The target was a SPRY domain-containing protein from Bacillariaceae, possibly a single domain of it.

Target sequence: MGCCCSIGGGNGEDEAATAARETEMAEQTAKKSLVVSAKMSAPTVKILDGGTTLKGHGLALVATALEQDAAYWEWHVSLPARKHVDTVLFGVTTKKDRQFYKEREGKESTEEGESSEEEGTNWMRKVEIQNGDVVGVAVQQSDLPMLQFFHNGEPMYDISINRFRGTVYPAICLPKSAAEELQISAVLLESQFSHMSPAAKFGPIIVARSIV

Starting minibinder sequence: PTIEEVLDLVEEILREQGQPEALEAFREARRAGPAAMKDNRLQSDGSALVLRMEPADGSLRTAFVLPKDRSEGAEAKLHVELADGRRVVLRAPV

Computed backbone of the complex, before any changes:
């Protein structure tokens, strides 16, 4: 005696529950991956507050490569004991140049920035900063690769970078001369941004999902 | 909250904080509906809900951050860019 019952029916709440779980998983992955990488950053960079706050000097990289067409993130500056600093470099860097990490140890960031653009490993710009400042960076990778920089929400058109190549990571190079005074936080979650991105397509950095 | 509740809150903040140009632009965008939007999303980043709204005609761009934790001292943050490029940042208790 066999009875085969067909269980049919659309289930909108099951779809909503599935979407909610997928959203939660994405949020947790982003939190774990959206940090400054201790492995890829110079050993002279100290990383605090669960991976987003930096002290010391040298090159620091966010652990997530930029694999989306457009992205926006911010750097938030703490500099309470000093009037300003104009030697911090902001931009993107490749992971492929292992010599870059060694060459950056102990050097002034300004000199290394110009050399590494010619080598095709870093694309970075100086922004003069004061305590409480926000430096925004927007990247576009499609047919027209471009980096845009923002100081407290105001675009800095004169320092835009119109070329970069390869797989790049959000990066900052901290000067040795301000190492005892400067603290910078990577602000990678959209809810924590102090300013609007330049356009809707420049969203927060997205971590590619890895589902097993 | 529902997306309509979030949109109502944006309008209230704009009204209470004396932003009549932004309020009118926001209401026009809202009346035009989802089909007229280039960006119209309500998403969570784990600590807050983020509304993005931008009509295709470029009349307005809005980013609204509503914290999930509504404890005392919690603030919503509203960013508005008007068609002429002016930007307004507002904070409001929730």
């Amino acid at each position: 005696m066999g009875c085969c019952c067909s269980i049919g029916g659309g289930n909108g709440e099951d779809e909503a529950a599935t979407a909610a779980r997928e959203t939660e998983m994405a949020e947790q992955t982003a939190k774990k991956s959206l940090v400054v990488s201790a492995k890829m950053s110079a050993p002279t960079v100290k990383i605090l507050d669960g991976g987003t706050t930096l002290k010391g000097h040298g090159l620091a990289l966010v652990a997530t490569a930029l694999e989306q067409d457009a992205a926006y993130w911010e750097w938030h500056v703490s500099l309470p004991a000093r009037k300003h600093v104009d030697t911090v470099l902001f931009g993107v860097t490749t992971k492929k140049d292992r010599q870059f990490y060694k060459e950056r140890e102990g050097k002034e960031s300004t000199e290394e920035g110009e050399s590494s653009e010619e080598e095709g490993t870093n694309w970075m710009r100086k922004v003069e900063i004061q305590n409480g400042d926000v430096v925004g960076v927007a990247v576009q990778q499609s047919d027209l690769p471009m980096l845009q920089f923002f100081h407290n929400g105001e675009p800095m058109y004169d320092i835009s970078i119109n070329r970069f190549r390869g797989t790049v990571y959000p990066a900052i190079c901290l000067p040795k001369s301000a190492a005892e005074e400067l603290q910078i936080s990577a602000v990678l979650l959209e809810s924590q941004f102090s300013h609007m991105s330049p356009a809707a397509k420049f969203g927060p950095i997205i971590v590619a999902r890895s589902i097993v | 909250p529902t997306i309509e509740e979030v949109l109502d809150l944006v309008e209230e903040i704009l009204r209470e904080q004396g932003q009549p140009e932004a309020l009118e632009a926001f209401r026009e965008a809202r009346r035009a509906g989802p089909a007229a939007m280039k960006d119209n999303r309500l998403q969570s980043d784990g600590s807050a809900l983020v509304l993005r709204m931008e009509p295709a005609d470029g009349s307005l761009r809005t980013a609204f951050v509503l914290p999930k934790d509504r404890s005392e001292g919690a603030e919503a943050k509203l960013h508005v860019e008007l068609a002429d490029g002016r930007r307004v940042v507002l904070r409001a208790p929730v």

All structures and changes in binding described here were computed, not measured.

## Ala48 and Lys68

Relative to the starting binder, swapping Ala48 to Arg and Lys68 to Arg seemed in the model to strongly disfavor complex formation. Ala48, on strand 2, had grazed the target's Ser191, and Lys68, in a loop, had formed a salt bridge with its Glu27. The variant could not be placed reliably. Since Arg preserves the charge at 68, crowding at 48 was the likelier cause.

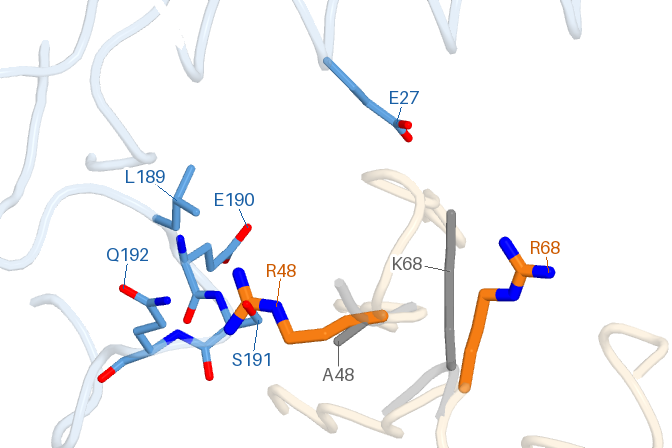
Ala48 to Arg and Lys68 to Arg, laid onto the earlier pose near Glu27 and Ser191, with old side chains gray, new ones orange and target residues blue. Throughout, dashed lines are the polar contacts of just the one model drawn; the text counts only contacts that most of the models share.

## Ala48 and Arg61

Modeling suggested that, upon swapping Ala48 to Leu and Arg61 to Lys, the binder lost much of its affinity. Arg61, on strand 3, had rested against the target's Met196 and Ala199 and hydrogen-bonded to its Ser197 backbone. No dependable complex emerged. Either added bulk at 48 or loss of arginine's flat hydrogen-bonding group could have been responsible.

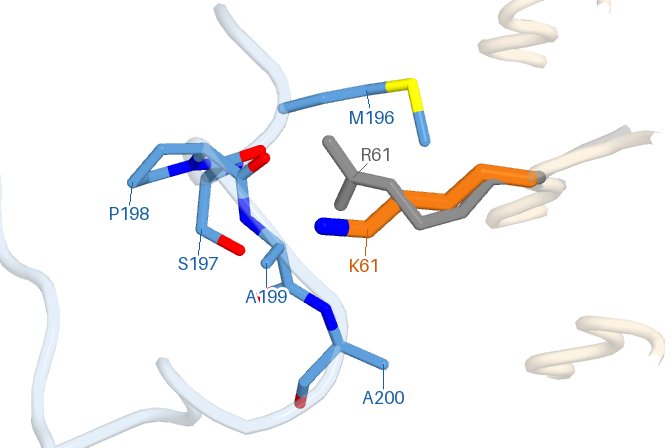
Arg61 to Lys, laid onto the earlier pose beside target residues Met196 to Ala200.

## Arg41 and Glu81

When it came to Arg41 to Leu with Glu81 to Asp, predicted binding stayed about where it was. The binder's loop residue 41 gave up a faint contact with the target's Ala200, while Asp81, on strand 4, sat more snugly against Met196 than Glu had. Neither swap was kept.

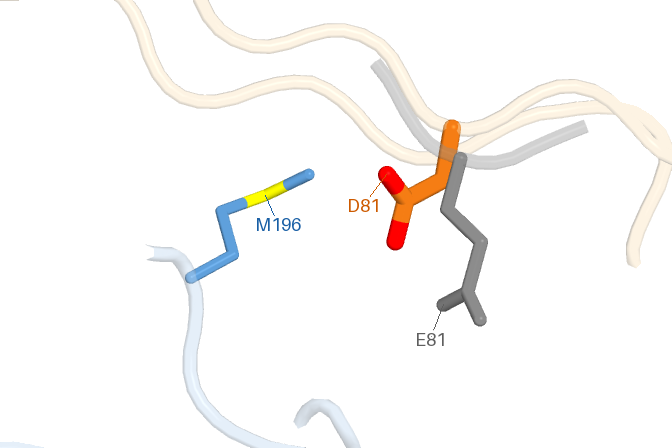
Glu81 to Asp, next to the target's Met196.

## Ser47 and His79

Introducing Ser47 to Asp and His79 to Arg into the binder sharply lowered its predicted affinity. Ser47, in a loop, had hydrogen-bonded to the target's Ser191, and His79, on strand 4, had lain against its His195 and Met196. The variant's placement was uncertain. A long, charged arginine may have replaced the compact ring poorly, though Asp47 could also have contributed.

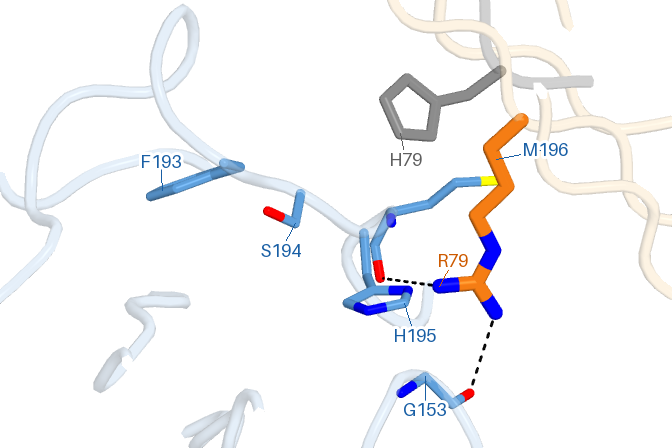
His79 to Arg, beside the target's Ser194, His195 and Met196.

## Arg61 and Lys77

Taken together, the binder swaps Arg61 to Tyr and Lys77 to Tyr appeared to heavily disfavor predicted binding. Arg61 and strand 4's Lys77 had hydrogen-bonded to the target's backbone at Ser197 and Phe193, respectively. No convincing pose remained, perhaps because rigid rings could not reach that backbone as flexible, basic side chains had.

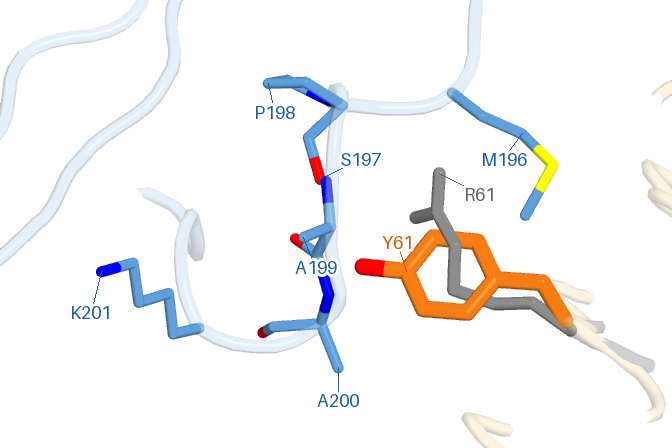
Arg61 to Tyr, laid onto the earlier pose near the target's Met196, Ser197 and Ala199.

## Asp39 and Lys68

Relative to the running best, Asp39 to Leu with Lys68 to Ala seemed to leave modeled complex formation unaffected. These binder loop positions lost their contact with the target's Ala200 and their salt bridge with Glu27, respectively. The pose shifted, bringing the binder's Glu54 against Ala200. The salt bridge thus looked dispensable, but neither swap was kept.

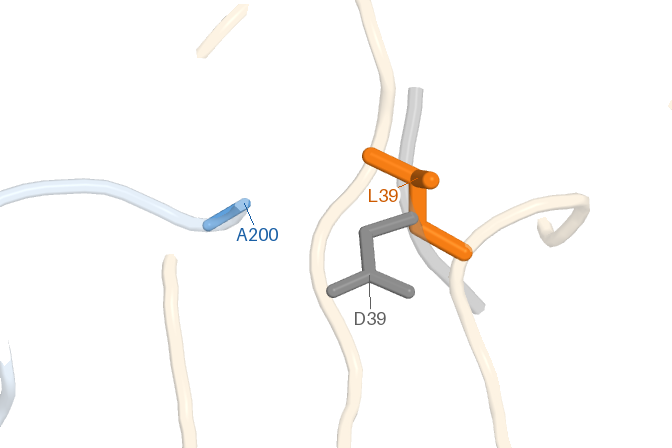
Asp39 to Leu, near the target's Ala200.

## Gly46 and Val50

Modeling suggested that, upon swapping Gly46 to Leu and Val50 to Thr, the binder suffered a large loss of affinity. Gly46, in a loop, had skimmed the target's Glu27, and Val50, on strand 2, had pressed against its Glu190 and Ser191. The variant had no trustworthy placement. Leu may have strained the loop, or Thr's hydroxyl may have spoiled a nonpolar contact.

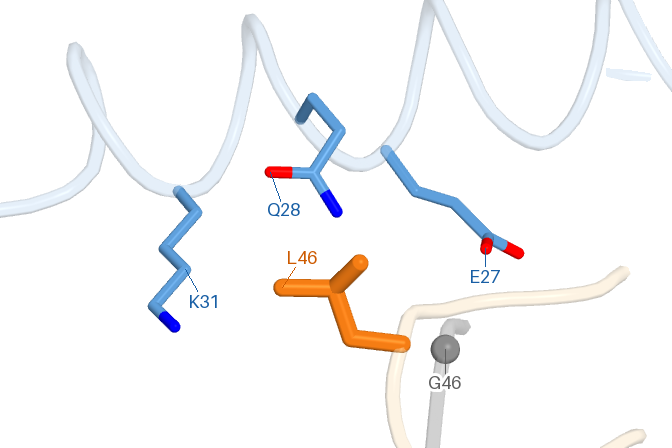
Gly46 to Leu, near the target's Glu27, Gln28 and Lys31.

## Arg87

When it came to Arg87 to Leu, predicted binding got worse. On the binder's strand 5, Arg87 had brushed the target's Gly153, Met196 and Ser197, whereas Leu reached only Met196. Light as those contacts were, arginine's length and polar tip apparently suited this loop better.

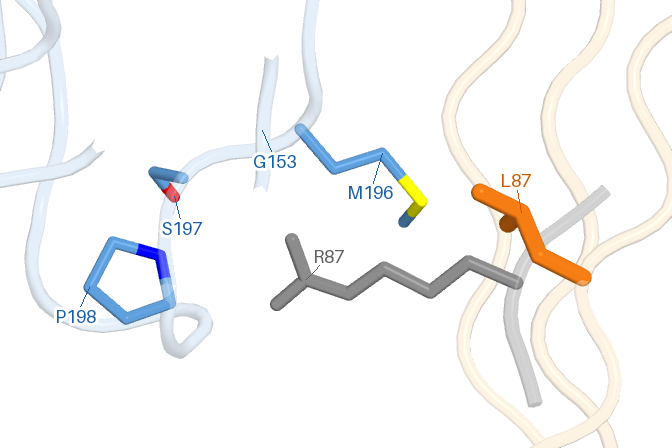
Arg87 to Leu, near the target's Gly153, Met196 and Ser197.

## Ala63

Introducing Ala63 to Met into the binder raised its predicted affinity. Ala63, on strand 3, had made only glancing contact with the target's Met196, while the new methionine settled against Glu190. Its flexible, nonpolar chain probably filled spare room there. This variant became the running best.

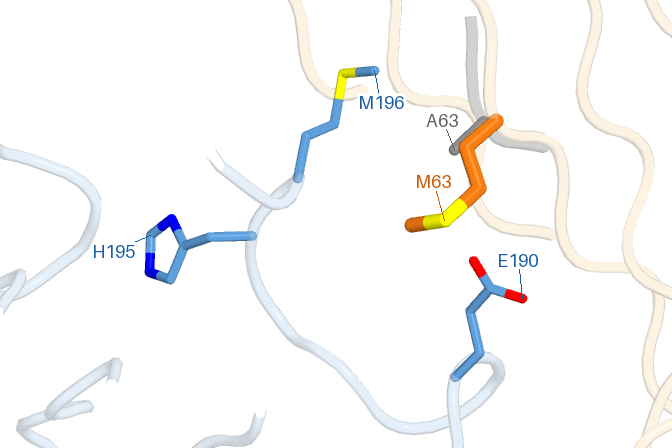
Ala63 to Met, among the target's Glu190, His195 and Met196.

## Ser44 and Ala48

Taken as a pair, Ser44 to Arg and Ala48 to His appeared to strongly disfavor predicted binding. The binder's residue 44, on strand 1, lost its hydrogen bond to the target's Glu27. His48 leaned on the target's Ser191, and the binder's Ser47 lost its hydrogen bond to that residue. Every enlargement of Ala48 had now accompanied a steep drop, suggesting limited room, though none was tested alone.

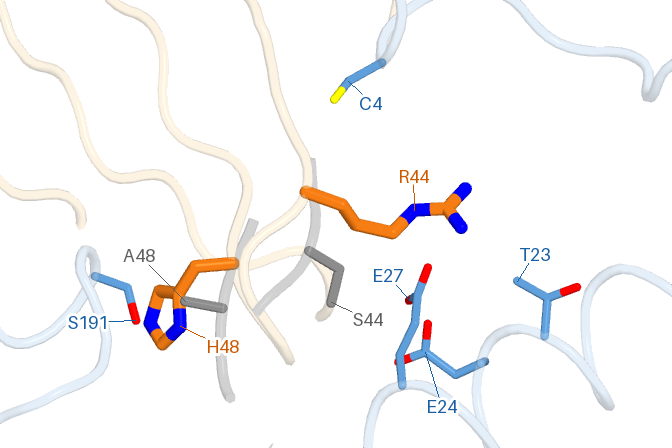
Ser44 to Arg and Ala48 to His, near the target's Glu27 and Ser191.

## Ala36 and Arg52

Relative to the running best, Ala36 to Arg with Arg52 to Lys seemed to favor modeled complex formation. The binder's loop position 36 made no lasting target contact either way. On strand 2, Lys52 preserved the salt bridge with the target's Glu190 and also lay against that residue. This closer fit may have explained the gain, although Arg36 could have helped indirectly. Both swaps were carried forward.

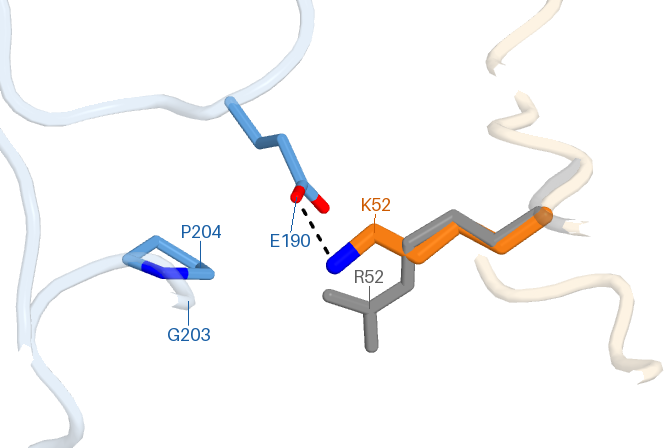
Arg52 to Lys, beside the target's Glu190.

## Arg61 and His79

Modeling suggested that, upon swapping Arg61 to Val and His79 to Trp, the binder lost a great deal of affinity. The original pair had covered the target's His195, Met196, Ala199 and Ala200, and the variant found no reliable pose. Val could not supply arginine's hydrogen bond to Ser197, and Trp may have been too bulky.

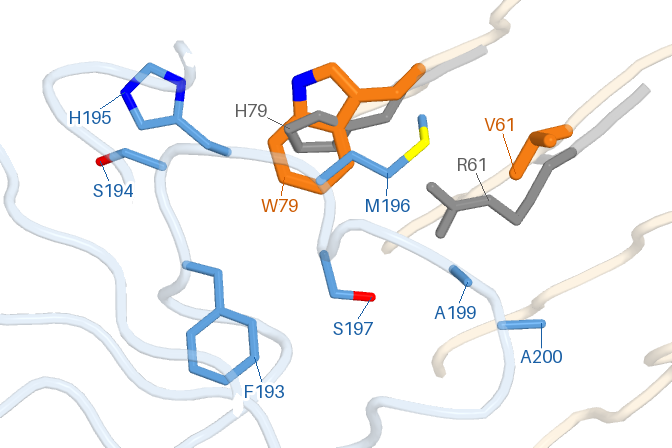
Arg61 to Val and His79 to Trp, along the target's Phe193 to Ser197, Ala199 and Ala200.

## Asp45 and Glu81

When it came to Asp45 to Arg with Glu81 to Gln, predicted binding got much worse. Asp45, on the binder's strand 1, had hydrogen-bonded to both the backbone and side chain of the target's Ser191, whereas Glu81 had only grazed Met196. The complex became uncertain, more plausibly because a long, positive side chain had replaced the short hydrogen-bond acceptor at 45.

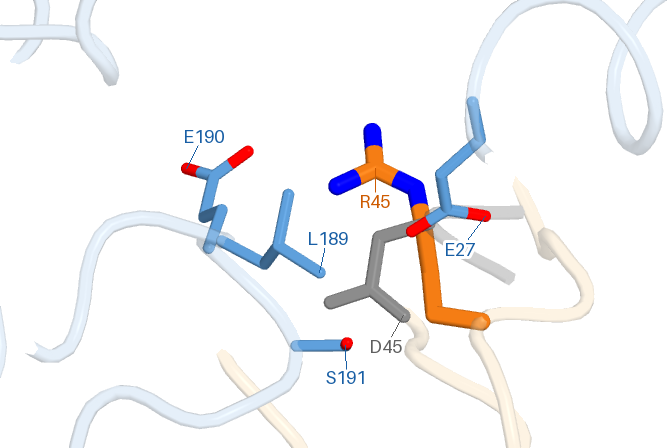
Asp45 to Arg, near the target's Leu189, Glu190 and Ser191.

## Glu54 and Ser59

Introducing Glu54 to Thr and Ser59 to Ala into the binder's loops increased its predicted affinity. Position 54 skimmed the target's Ala200 before and after, and position 59 made no consistent contact, so the contacts did not explain the gain. Both swaps joined the running best.

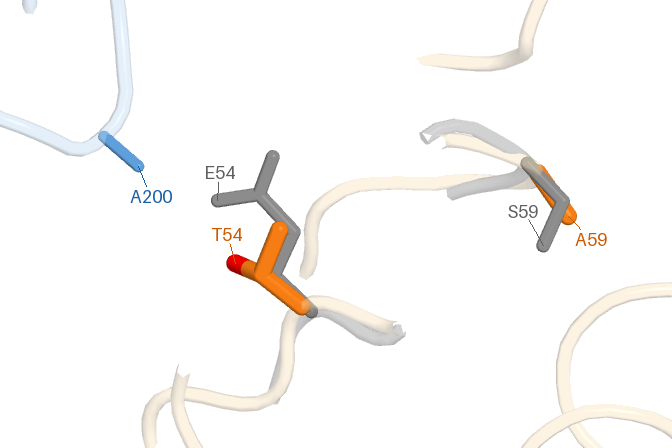
Glu54 to Thr and Ser59 to Ala, with the target's Ala200.

## Val50 and Glu81

Taken together, the binder swaps Val50 to Ala and Glu81 to Tyr appeared to be highly unfavorable for predicted binding. Val50 had sat against the target's Ser191, and Glu81 by now rested on Met196. No credible pose was found. Ala may have left a gap, or Tyr may have crowded a site that had tolerated the smaller Asp.

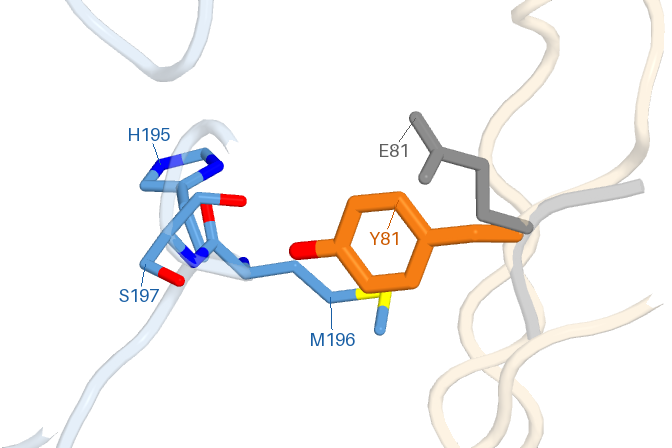
Glu81 to Tyr, laid onto the earlier pose near the target's His195, Met196 and Ser197.

## Glu72

Relative to the running best, Glu72 to Asp seemed to leave modeled complex formation essentially unchanged. The swap preserved the charge of a binder loop residue that engaged the target in neither form. It was not kept.

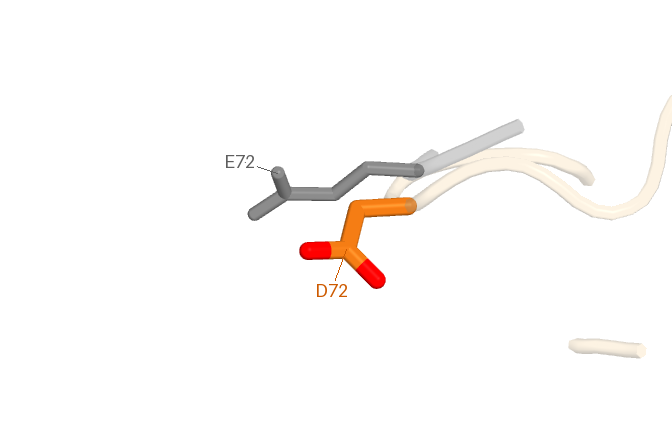
Glu72 to Asp, with no target residue close enough to be drawn.

## Ala56

Modeling suggested that, upon swapping Ala56 to Pro, the binder retained its affinity. Neither residue held a contact with the target, and any stiffening of this loop brought no evident benefit. Ala56 stayed.

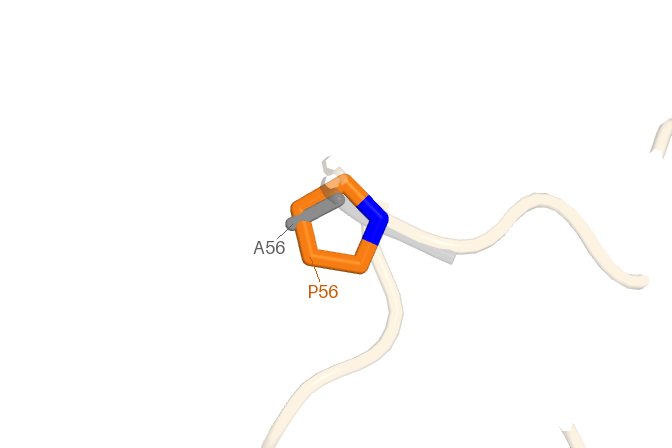
Ala56 to Pro, with no target residue near enough to show.

## Gln43 and Ser44

When it came to Gln43 to Arg with Ser44 to Pro, predicted binding got better. On the binder's strand 1, Arg43 formed a salt bridge with the target's Glu190, where Gln had made no lasting contact. Pro44 traded the hydrogen bond to Glu27 for light contact with Thr23 and Glu27.

The binder's Asp45 gained contact with the target's Leu189 and backbone hydrogen bonds with Glu190 and Ser191, while Ser47 lost its bond to Ser191. The new salt bridge and a reseated strand probably outweighed the losses. Both swaps were kept.

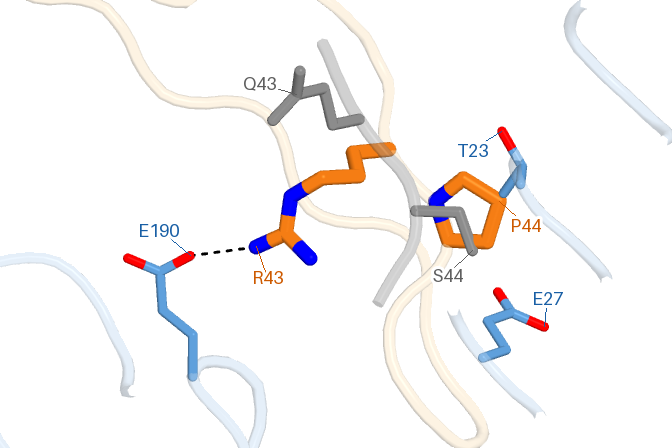
Gln43 to Arg and Ser44 to Pro, near the target's Thr23, Glu27 and Glu190.

## The resulting design

This variant was the overall best, with a confidently modeled interface and far better predicted binding than the start. It carried Ala36 to Arg, Gln43 to Arg, Ser44 to Pro, Arg52 to Lys, Glu54 to Thr, Ser59 to Ala and Ala63 to Met.

Final sequence: PTIEEVLDLVEEILREQGQPEALEAFREARRAGPARMKDNRLRPDGSALVLKMTPADGALRTMFVLPKDRSEGAEAKLHVELADGRRVVLRAPV

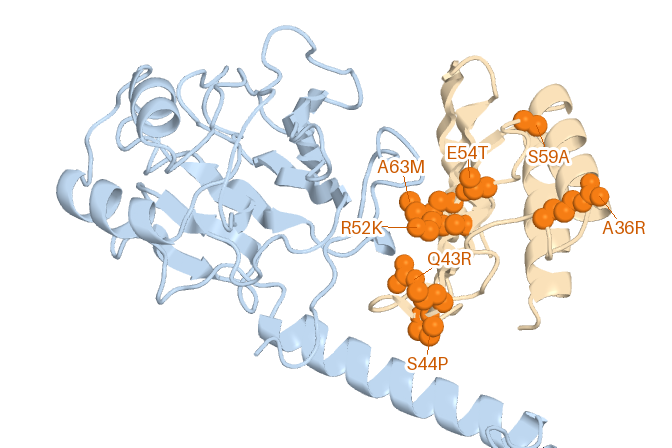
The whole final complex, with the target pale blue, the binder pale orange and side chains that differ from the start as orange spheres.

## What this target wants

At the target's helical Glu190 and Ser191, the predictions favored positive charge and close nonpolar contact. The binder's Arg43 and Lys52 paired with Glu190, and Met63 lay against it. Ser191 took hydrogen bonds from the short, acidic Asp45 and contact from Val50 and Val65.

Along the target's loop from Phe193 to Ala200, they favored long, basic side chains that reach the backbone: the binder's Lys77 to Phe193, Arg61 to Ser197, and Arg87, in the final model, to Met196 and Ser197. The compact ring of His79 covered Ser194 to Met196, and Thr54 met Ala200. Polar bonds to the target's Glu27 looked expendable.

The predictions argued against enlarging the binder's Ala48 or Gly46, shrinking Val50 or making it polar, reversing the charge of Asp45, and replacing Arg61, His79, Lys77 or Arg87. Of these, only Arg87 was tested alone, so the other cautions rest on paired swaps.